Researcher: The target is a transcriptional regulator of the y4mF family from Eubacteriales, and the binder is an antibody Fv. Residues are numbered sequentially along each chain.
Target sequence: MLASVKNDKVKIGDNLRIVREEKSLTQEKLAEKMDVDRQTVYRMEKGNYSMETFLVATLVLKVNLQDLLPKRYVHIEAEKSESQVDNICNEIRQMPEQDQAFVVGAMQNAKEYLEFTKKQKH
Starting heavy-chain and light-chain sequences: VH: QVQLQESGAELVRPGASVKLSCKASGYPFALHYMNWVKQRPGQGLEWIGNINPGNGETNYNQKFKDKATLTVDKSSNTAYIQLSSPTSEDSAVYYCTRNTVKNSYWGQGTTLTVSA VL: DIQLTQSPALMSASPGEKVTMTCSASSSVDNVYWYQQKPRSSPKPWIYLTSKLASGVPARFSGSGSGTSYSLTISSMEAEDAATYYCQQDYEEPLTFGGGTKLELK

The two are predicted to dock like this:
Amino acid sequence: MLASVKNDKVKIGDNLRIVREEKSLTQEKLAEKMDVDRQTVYRMEKGNYSMETFLVATLVLKVNLQDLLPKRYVHIEAEKSESQVDNICNEIRQMPEQDQAFVVGAMQNAKEYLEFTKKQKH
Amino acid sequence: QVQLQESGAELVRPGASVKLSCKASGYPFALHYMNWVKQRPGQGLEWIGNINPGNGETNYNQKFKDKATLTVDKSSNTAYIQLSSPTSEDSAVYYCTRNTVKNSYWGQGTTLTVSA
Amino acid sequence: DIQLTQSPALMSASPGEKVTMTCSASSSVDNVYWYQQKPRSSPKPWIYLTSKLASGVPARFSGSGSGTSYSLTISSMEAEDAATYYCQQDYEEPLTFGGGTKLELK
């Protein structure tokens, strides 16, 4: 159990590194934003960190905790019909902004068409 | 306000183990590595190592790995350096430091004299 | 280990003179930090992230550099600037300091 959790801490640290790099931040820049030294960020990314340090990093990086955790710690509640809409919304959020605008516009057009057809059926 | 208060000057004989202290206040002690730095008279600064007070993890400069032992007491916000088998080469001022990218806080230094 | 070599080891300047000292790294680092130390006192943070002045440091000080070559400059020497200046890297462990540049008032 404990050895498995230590491996999970290493994976979480590596995920933090990946998020930092995706945001084009150096370890020094992240450390500056966290008000710590560079060594704190370096060690955290290797899996050596306190809960407090981990939480500060997630706040500064503006990353969701579940996106950092191994899947076995992510407990998803039962699927609901709204979850299908939520999934589609999440897919749209992952698109570039111009693609988001295009898809949202298409959805609005489809909604207007459906409202029109309801008026025609009478 | 961040303060690092080091213990007073020590005079020891060669081979007599010595332990120096650094009491921290004014910041979250467990969040910041505590570093130790050696300065011999008229010479530069050498990083000895650091300790994570949150979990006790230590990282040493290889030069000092067999000389220095870093510990902390979280209940008193105090960091310690123990020097084993001191020789005249260990006579120096020892600083504790707590650093962030923007700020570096240093204790006042503890002078250690190793004299036959 | 990354060695930091400071030059010159000792220098003098008259009030009003421009002062420049250098810090050379044995391999590339991202940034250096500078400290000022006066006799019987602990080092004081002076410049962080190569070019940013620590709190309370006079505007006559500046830092620059990249890679392996860094410098600290005083645009106009004042008597209170007489001290020893150290550069430091935190790019990799062990953290290392330069040997220092002692600046004296002429």
């Amino acid at each position: 159990m404990l050895a498995s959790v230590k491996n999970d801490k290493v994976k979480i640290g590596d995920n933090l590194r990946i998020v930092r790099e995706e945001k084009s931040l150096t370890q020094e820049k992240l450390a500056e934003k966290m008000d710590v030294d560079r060594q704190t960020v370096y060690r955290m990314e290797k899996g050596n960190y306190s809960m407090e340090t981990f939480l500060v990093a997630t706040l500064v990086l503006k990353v969701n905790l579940q996106d950092l955790l191994p899947k076995r710690y992510v407990h998803i509640e039962a699927e609901k019909s709204e979850s299908q809409v939520d999934n589609i919304c999440n897919e749209i959020r992952q698109m570039p902004e111009q693609d988001q605008a295009f898809v949202v516009g298409a959805m609005q057009n489809a909604k207007e068409y459906l409202e029109f057809t309801k008026k025609q059926k009478h | 306000q961040v303060q690092l208060q080091e213990s007073g000057a020590e005079l020891v004989r060669p081979g007599a183990s010595v332990k120096l202290s650094c009491k921290a206040s004014g910041y979250p002690f467990a969040l910041h590595y505590m570093n130790w730095v050696k300065q011999r008279p008229g010479q530069g600064l050498e990083w000895i190592g650091n300790i994570n007070p949150g979990n006790g993890e230590t990282n040493y400069n290889q030069k000092f790995k067999d000389k220095a032992t870093l510990t902390v007491d979280k209940s008193s916000n105090t960091a310690y350096i123990q020097l084993s088998s001191p020789t005249s080469e260990d006579s120096a001022v020892y600083y504790c430091t707590r650093n962030t990218v923007k700020n570096s806080y240093w204790g006042q230094g503890t002078t250690l004299t190793v004299s036959a | 280990d990354i060695q930091l070599t400071q030059s010159p080891a000792l220098m003098s300047a008259s009030p009003g003179e421009k002062v420049t000292m250098t810090c050379s790294a044995s391999s590339s680092v991202d940034n250096v930090y500078w400290y000022q130390q006066k006799p019987r006192s602990s080092p004081k943070p002076w410049i962080y992230l190569t070019s940013k002045l620590a709190s309370g440091v006079p505007a006559r000080f500046s830092g620059s550099g990249s890679g392996t070559s860094y410098s600290l400059t005083i645009s106009s020497m004042e008597a209170e600037d007489a001290a020893t200046y150290y550069c430091q890297q935190d790019y990799e462990e062990p953290l290392t300091f330069g040997g220092g540049t002692k600046l004296e008032l002429k």
The structures here are computed, and so are the verdicts on binding: they reflect how good each interface is predicted to look, with no laboratory evidence behind them. The first change is heavy-chain L31F, in CDR-H1. What does it do?

Modeller: It ranks level with the starting design, so the baseline stays as it is. Leu31 lies against the target's Glu52. Phe31 reaches further, touching Val36, Glu52, Thr53 and Val56, but the neighbouring heavy-chain His32 loses its contact with Val36. Perhaps the larger ring gains surface at its neighbour's expense, leaving little net benefit.

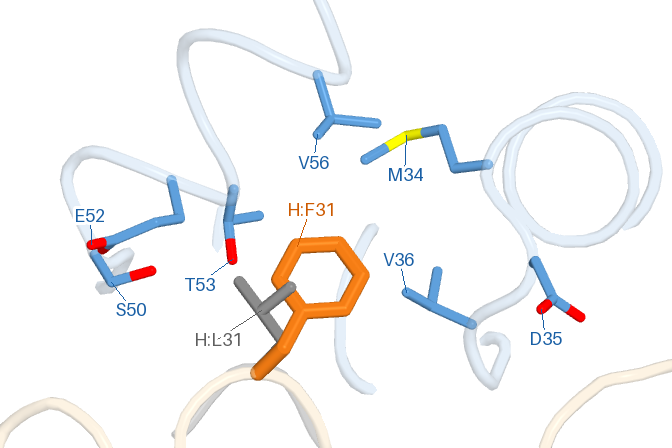
Heavy-chain L31F beside target residues Val36, Glu52, Thr53 and Val56, with the old side chain in gray, the new one in orange and the target in blue. Only one of the repeated predictions is pictured each time, with dashes for its possible hydrogen bonds; the text goes by what most predictions agree on, which may be fewer bonds.

Researcher: Next is heavy-chain E57Q, in CDR-H2. How does this mutant compare?

Modeller: There is no real difference in silico, and the baseline is kept. Glu57 hydrogen-bonds to the target's Asn48 and rests against it. Gln57 keeps the touch but not the hydrogen bond. The two side chains are similar in size and both polar, which may be why the swap matters so little.

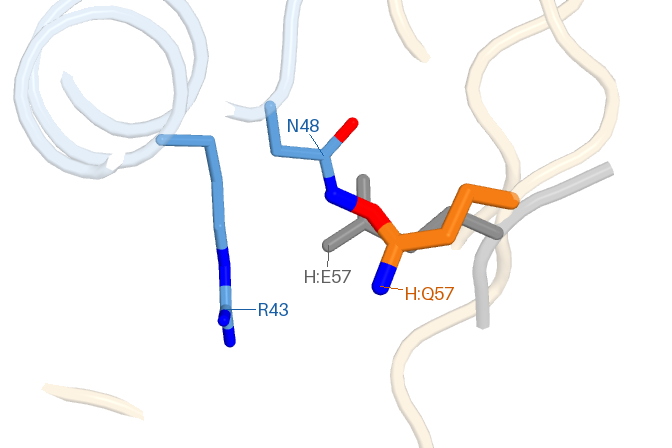
Heavy-chain E57Q beside target residues Arg43 and Asn48.

Researcher: What about heavy-chain P28Y, at the start of CDR-H1?

Modeller: This mutant outperforms the baseline in silico and becomes the new baseline. Pro28 has no lasting contact with the target, whereas Tyr28 both hydrogen-bonds to Glu52 and lies against it. Other heavy-chain contacts appear too: Leu31 now reaches Val36, while Asn55 hydrogen-bonds to the backbone of Tyr49 and touches Ser50. A likely reason is that tyrosine, large and aromatic yet able to hydrogen-bond, puts an idle position to work.

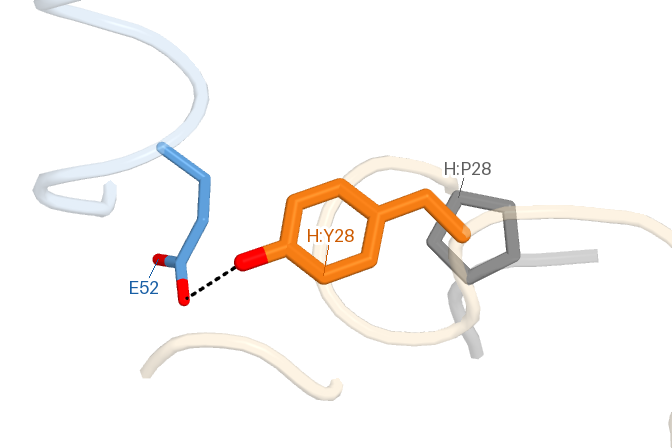
Heavy-chain P28Y beside target residue Glu52.

Researcher: With Tyr28 in place, how does heavy-chain Y33S fare, also in CDR-H1?

Modeller: It is predicted to bind about as well as the baseline, which stands. Tyr33 packs against the target's Thr40 and Arg43. Ser33 gives up that packing but hydrogen-bonds to Arg43, and heavy-chain Glu57 picks up a hydrogen bond to Asn48. These polar contacts may make up for the lost aromatic surface.

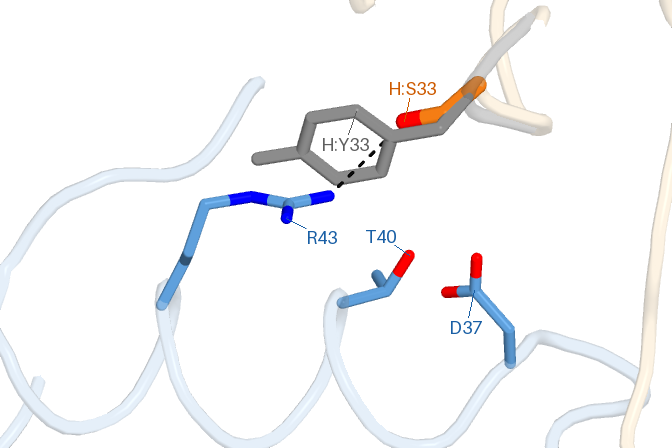
Heavy-chain Y33S beside target residues Asp37, Thr40 and Arg43.

Researcher: And heavy-chain H32Y, one position earlier?

Modeller: The modelled interaction gets weaker, so His32 stays. Both His32 and Tyr32 lie against the target's Val36, so the direct contact survives. Around it, heavy-chain Leu31 loses Val36 and Asn55 loses Ser50. Light-chain Lys52 gains a salt bridge with Glu32, but that doesn't rescue the ranking. The bulkier tyrosine may be crowding its neighbours.

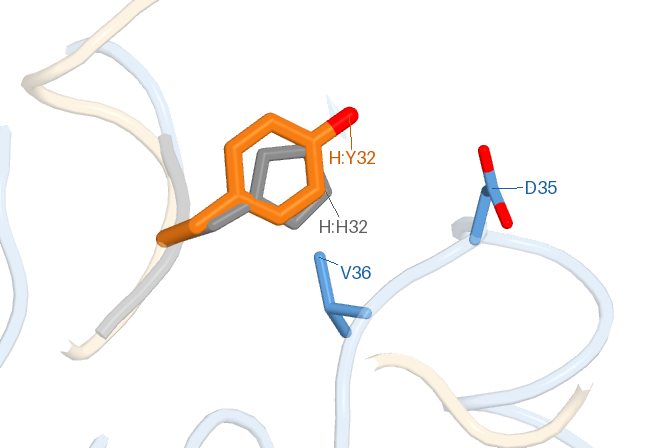
Heavy-chain H32Y beside target residues Asp35 and Val36.

Researcher: Turning to the light chain, what does D30G do in CDR-L1?

Modeller: This mutant ranks higher and is the new baseline, now carrying P28Y/D30G. Asp30 makes a salt bridge with the target's Arg38 but also sits close to Glu28, another negative charge. Gly30 has no steady contact at all. Light-chain Asn31 loses its hydrogen bond to Glu28 and heavy-chain Glu57 its contact with Asn48, while the backbone of light-chain Asp90 gains a hydrogen bond to Arg38. The gain comes despite a lost salt bridge, so relief from the repulsion at Glu28 is a plausible explanation.

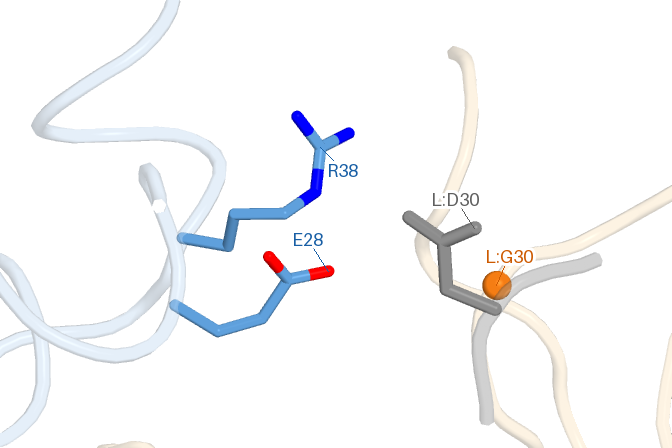
Light-chain D30G beside target residues Glu28 and Arg38.

Researcher: Heavy-chain L31F comes up again, this time on the P28Y/D30G background. Is the result the same?

Modeller: No, here it underperforms the baseline in silico, and Leu31 remains. On this background Leu31 already touches the target's Val36, Glu52 and Val56, so Phe31 adds only Thr53. Heavy-chain Ala30 loses its contact with Glu52, although Tyr28 gains a hydrogen bond to that residue and Glu57 touches Asn48 again. One reading is that the bigger ring has less left to gain once leucine is well packed.

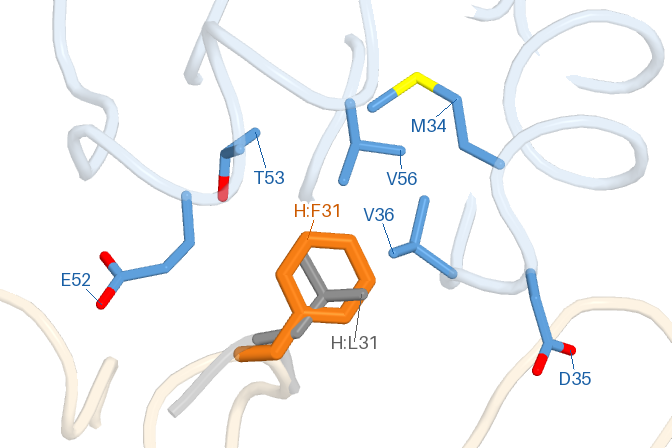
Heavy-chain L31F on the newer background, beside target residues Val36, Glu52, Thr53 and Val56.

Researcher: Heavy-chain Tyr33 also returns, now as Y33E. What happens?

Modeller: It ranks far lower, and the baseline keeps Tyr33. Glu33 forms a salt bridge with the target's Arg43, but it also brings a negative charge close to Asp37. The packing on Thr40 and Arg43 goes, as does heavy-chain Asn59's hydrogen bond to Arg43, while Glu57 gains one to Asn48. Since serine also gives up the packing without a penalty, the charge near Asp37 is the likelier culprit.

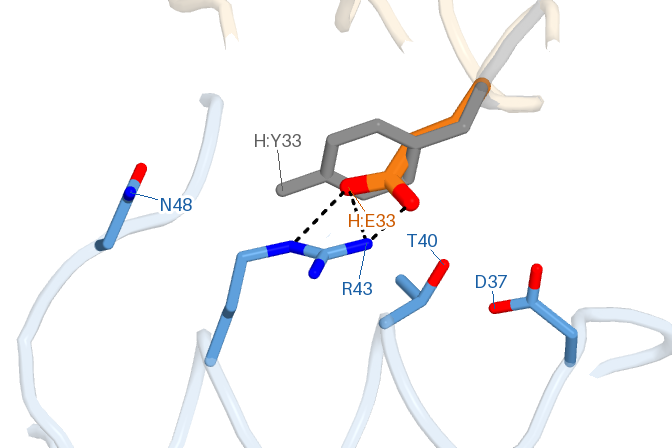
Heavy-chain Y33E beside target residues Asp37, Thr40, Arg43 and Asn48.

Researcher: In CDR-H2, what does heavy-chain G54L do?

Modeller: It is expected to hurt badly, and Gly54 stays. Glycine only grazes the target's Ser50 and Glu52, while Leu54 lies firmly against Ser50. Three polar contacts appear elsewhere: heavy-chain Glu57 to Asn48, heavy-chain Thr100 to Asp35, and light-chain Lys52 to Glu32. Against that, heavy-chain Ala30 loses Glu52, and Leu31 loses Val36 and Val56. A large side chain here may disturb the packing of CDR-H1.

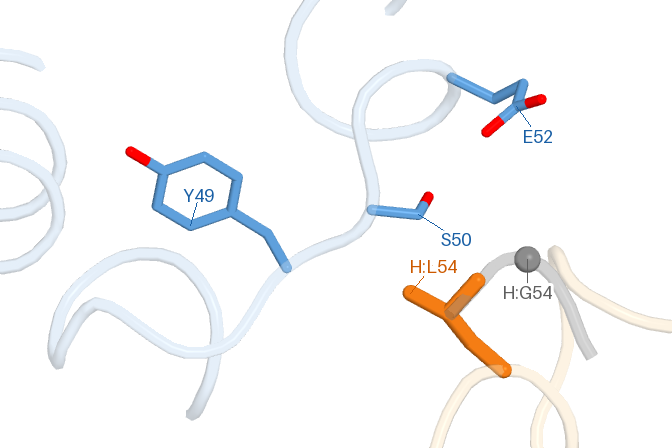
Heavy-chain G54L beside target residues Tyr49, Ser50 and Glu52.

Researcher: And the much smaller change at that position, heavy-chain G54A?

Modeller: This mutant also ranks lower than the baseline, though not by as much as the leucine one, so glycine is retained. Ala54 makes the same fleeting contact with the target's Ser50 and Glu52. Among its heavy-chain neighbours, Ala30 loses Glu52, Asn55 loses Ser50 and Lys102 loses Glu32, while Glu57 and Thr100 gain hydrogen bonds to Asn48 and Asp35. With both variants predicted to be weaker, and the larger one more so, side-chain size seems to be the problem.

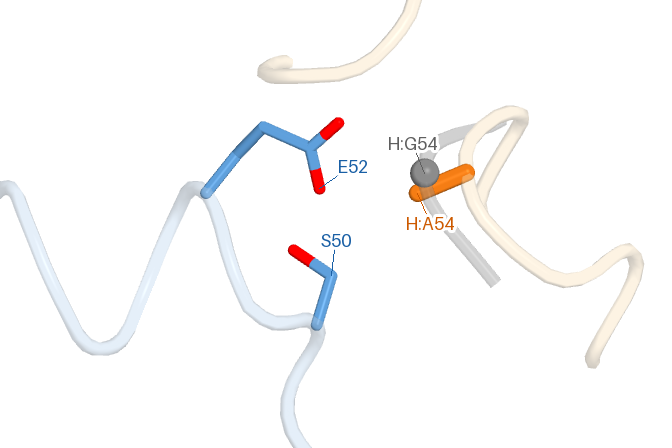
Heavy-chain G54A beside target residues Ser50 and Glu52.

Researcher: Back on the light chain, how does E93L perform in CDR-L3?

Modeller: It is predicted to bind more tightly and becomes the new baseline, P28Y/D30G/E93L. Glu93 touches the target's Gln39 and makes a salt bridge with Arg43. Leu93 gives up the salt bridge but packs against both residues. On the heavy chain, Glu57 touches Asn48 again and Lys102 gains a salt bridge with Glu32. Leucine may simply cover the uncharged parts of Gln39 and Arg43 better than glutamate does.

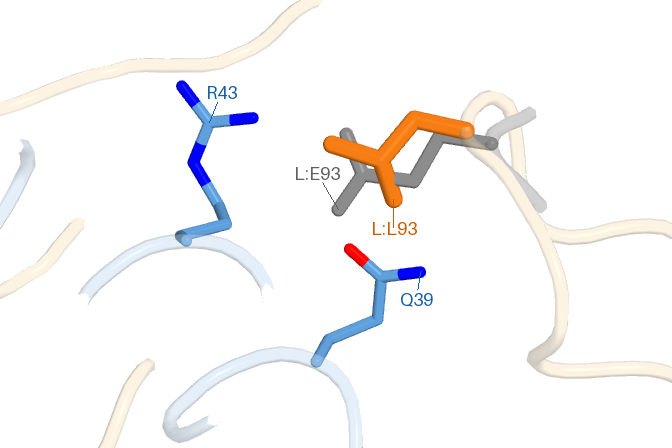
Light-chain E93L beside target residues Gln39 and Arg43.

Researcher: What of its neighbour, light-chain E92A?

Modeller: Nothing much changes in the ranking, and the baseline holds. Glu92 and Ala92 alike make only marginal contact with the target's Arg38 and Gln39. With so little interaction to begin with, removing the charge probably has little to act on.

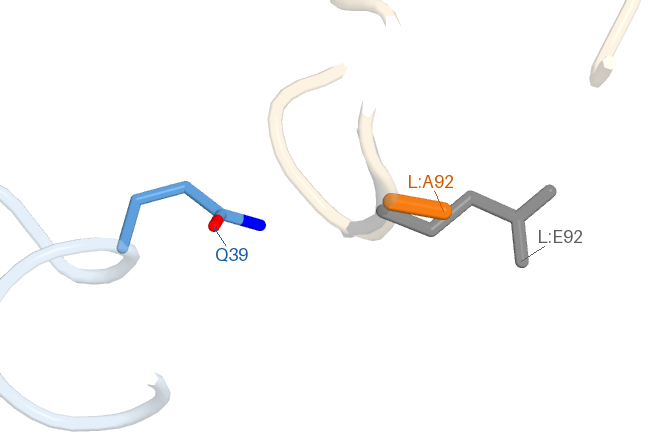
Light-chain E92A beside target residue Gln39.

Researcher: Then light-chain D90I, in the same loop?

Modeller: The modelled interaction becomes far weaker, so Asp90 stays. Its backbone hydrogen-bonds to the target's Arg38 and Gln39, and its side chain forms a salt bridge with Arg38. Ile90 keeps the backbone bonds but can't make the salt bridge. Losing the only negative partner listed for Arg38 is the probable cause.

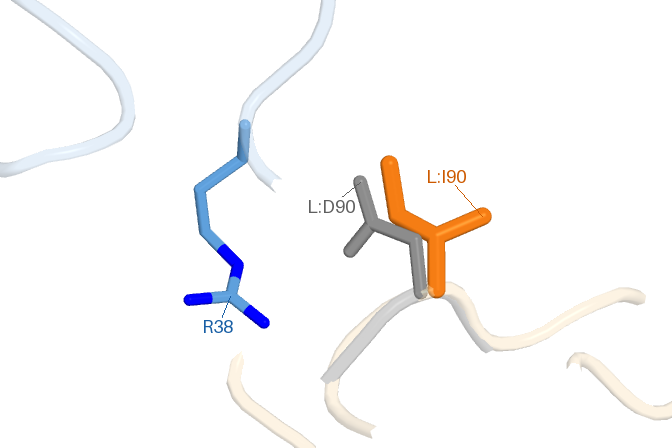
Light-chain D90I beside target residue Arg38.

Researcher: Light-chain position 92 again, with E92D?

Modeller: It is on a par with the baseline, which is unchanged. Asp92 keeps the negative charge on a shorter side chain and, like glutamate, hardly meets the target's Arg38 and Gln39. As with alanine, the position seems too peripheral to matter.

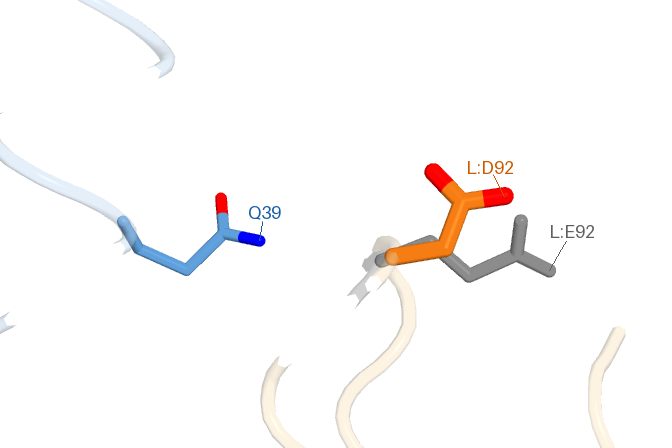
Light-chain E92D beside target residue Gln39.

Researcher: And light-chain Y91T?

Modeller: The ranking is essentially level, so Tyr91 is kept. The backbone of Tyr91 hydrogen-bonds to the target's Arg38 and Gln39, and that of Thr91 keeps only the bond to Arg38. Because the listed contacts come from the backbone, the identity of the side chain may count for little.

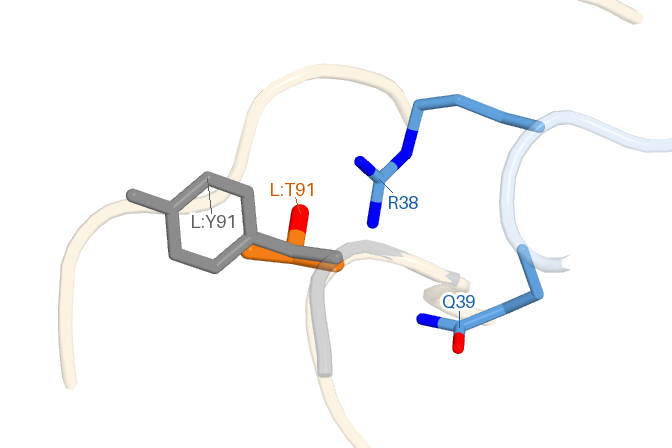
Light-chain Y91T beside target residues Arg38 and Gln39.

Researcher: Which design comes out on top?

Modeller: The P28Y/D30G/E93L mutant does, with one heavy-chain and two light-chain changes. It ranks far higher than the starting design, and its interface is predicted with confidence, though whether it truly binds remains unknown.
Final heavy-chain and light-chain sequences: VH: QVQLQESGAELVRPGASVKLSCKASGYYFALHYMNWVKQRPGQGLEWIGNINPGNGETNYNQKFKDKATLTVDKSSNTAYIQLSSPTSEDSAVYYCTRNTVKNSYWGQGTTLTVSA VL: DIQLTQSPALMSASPGEKVTMTCSASSSVGNVYWYQQKPRSSPKPWIYLTSKLASGVPARFSGSGSGTSYSLTISSMEAEDAATYYCQQDYELPLTFGGGTKLELK

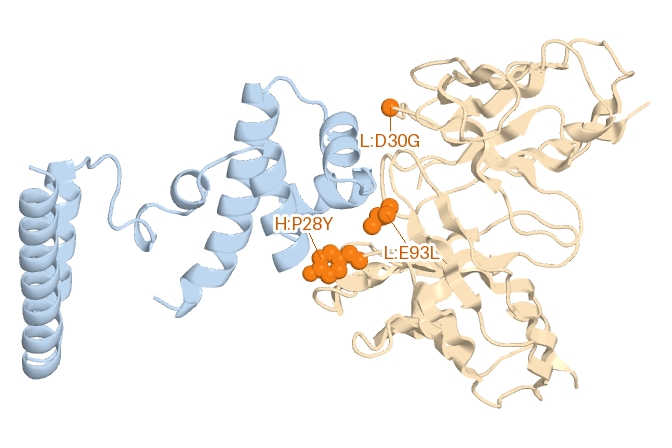
The whole final complex, with the target in pale blue, the binder in pale orange and the changed side chains as orange spheres.

Researcher: So what does this target want from a binder?

Modeller: On the heavy chain, the predictions favor a tyrosine at 28 against Glu52, and a leucine at 31 reaching Val36 and the nearby helix. Phenylalanine at 31 is neutral at first but unfavorable on the later background. Histidine at 32 is preferred to tyrosine. Position 33 tolerates tyrosine or serine, but not a negative charge near Asp37. Position 54 is best left as glycine, since even alanine is expected to hurt.

On the light chain, the predictions favor an aspartate at 90 to pair with Arg38, and a leucine at 93 over Gln39 and Arg43. At 30, glycine is preferred to an aspartate close to Glu28. Positions 91 and 92 accept the substitutions tried, as does heavy-chain 57 with glutamine, though that one was tried only on the starting design.

The broader lesson is that a salt bridge isn't automatically worth having. Asp90's appears valuable, yet Asp30 and Glu93 each give one up and the ranking improves, while Glu33 gains one and falls far behind. What else lies near the charge seems to matter as much as the pairing itself.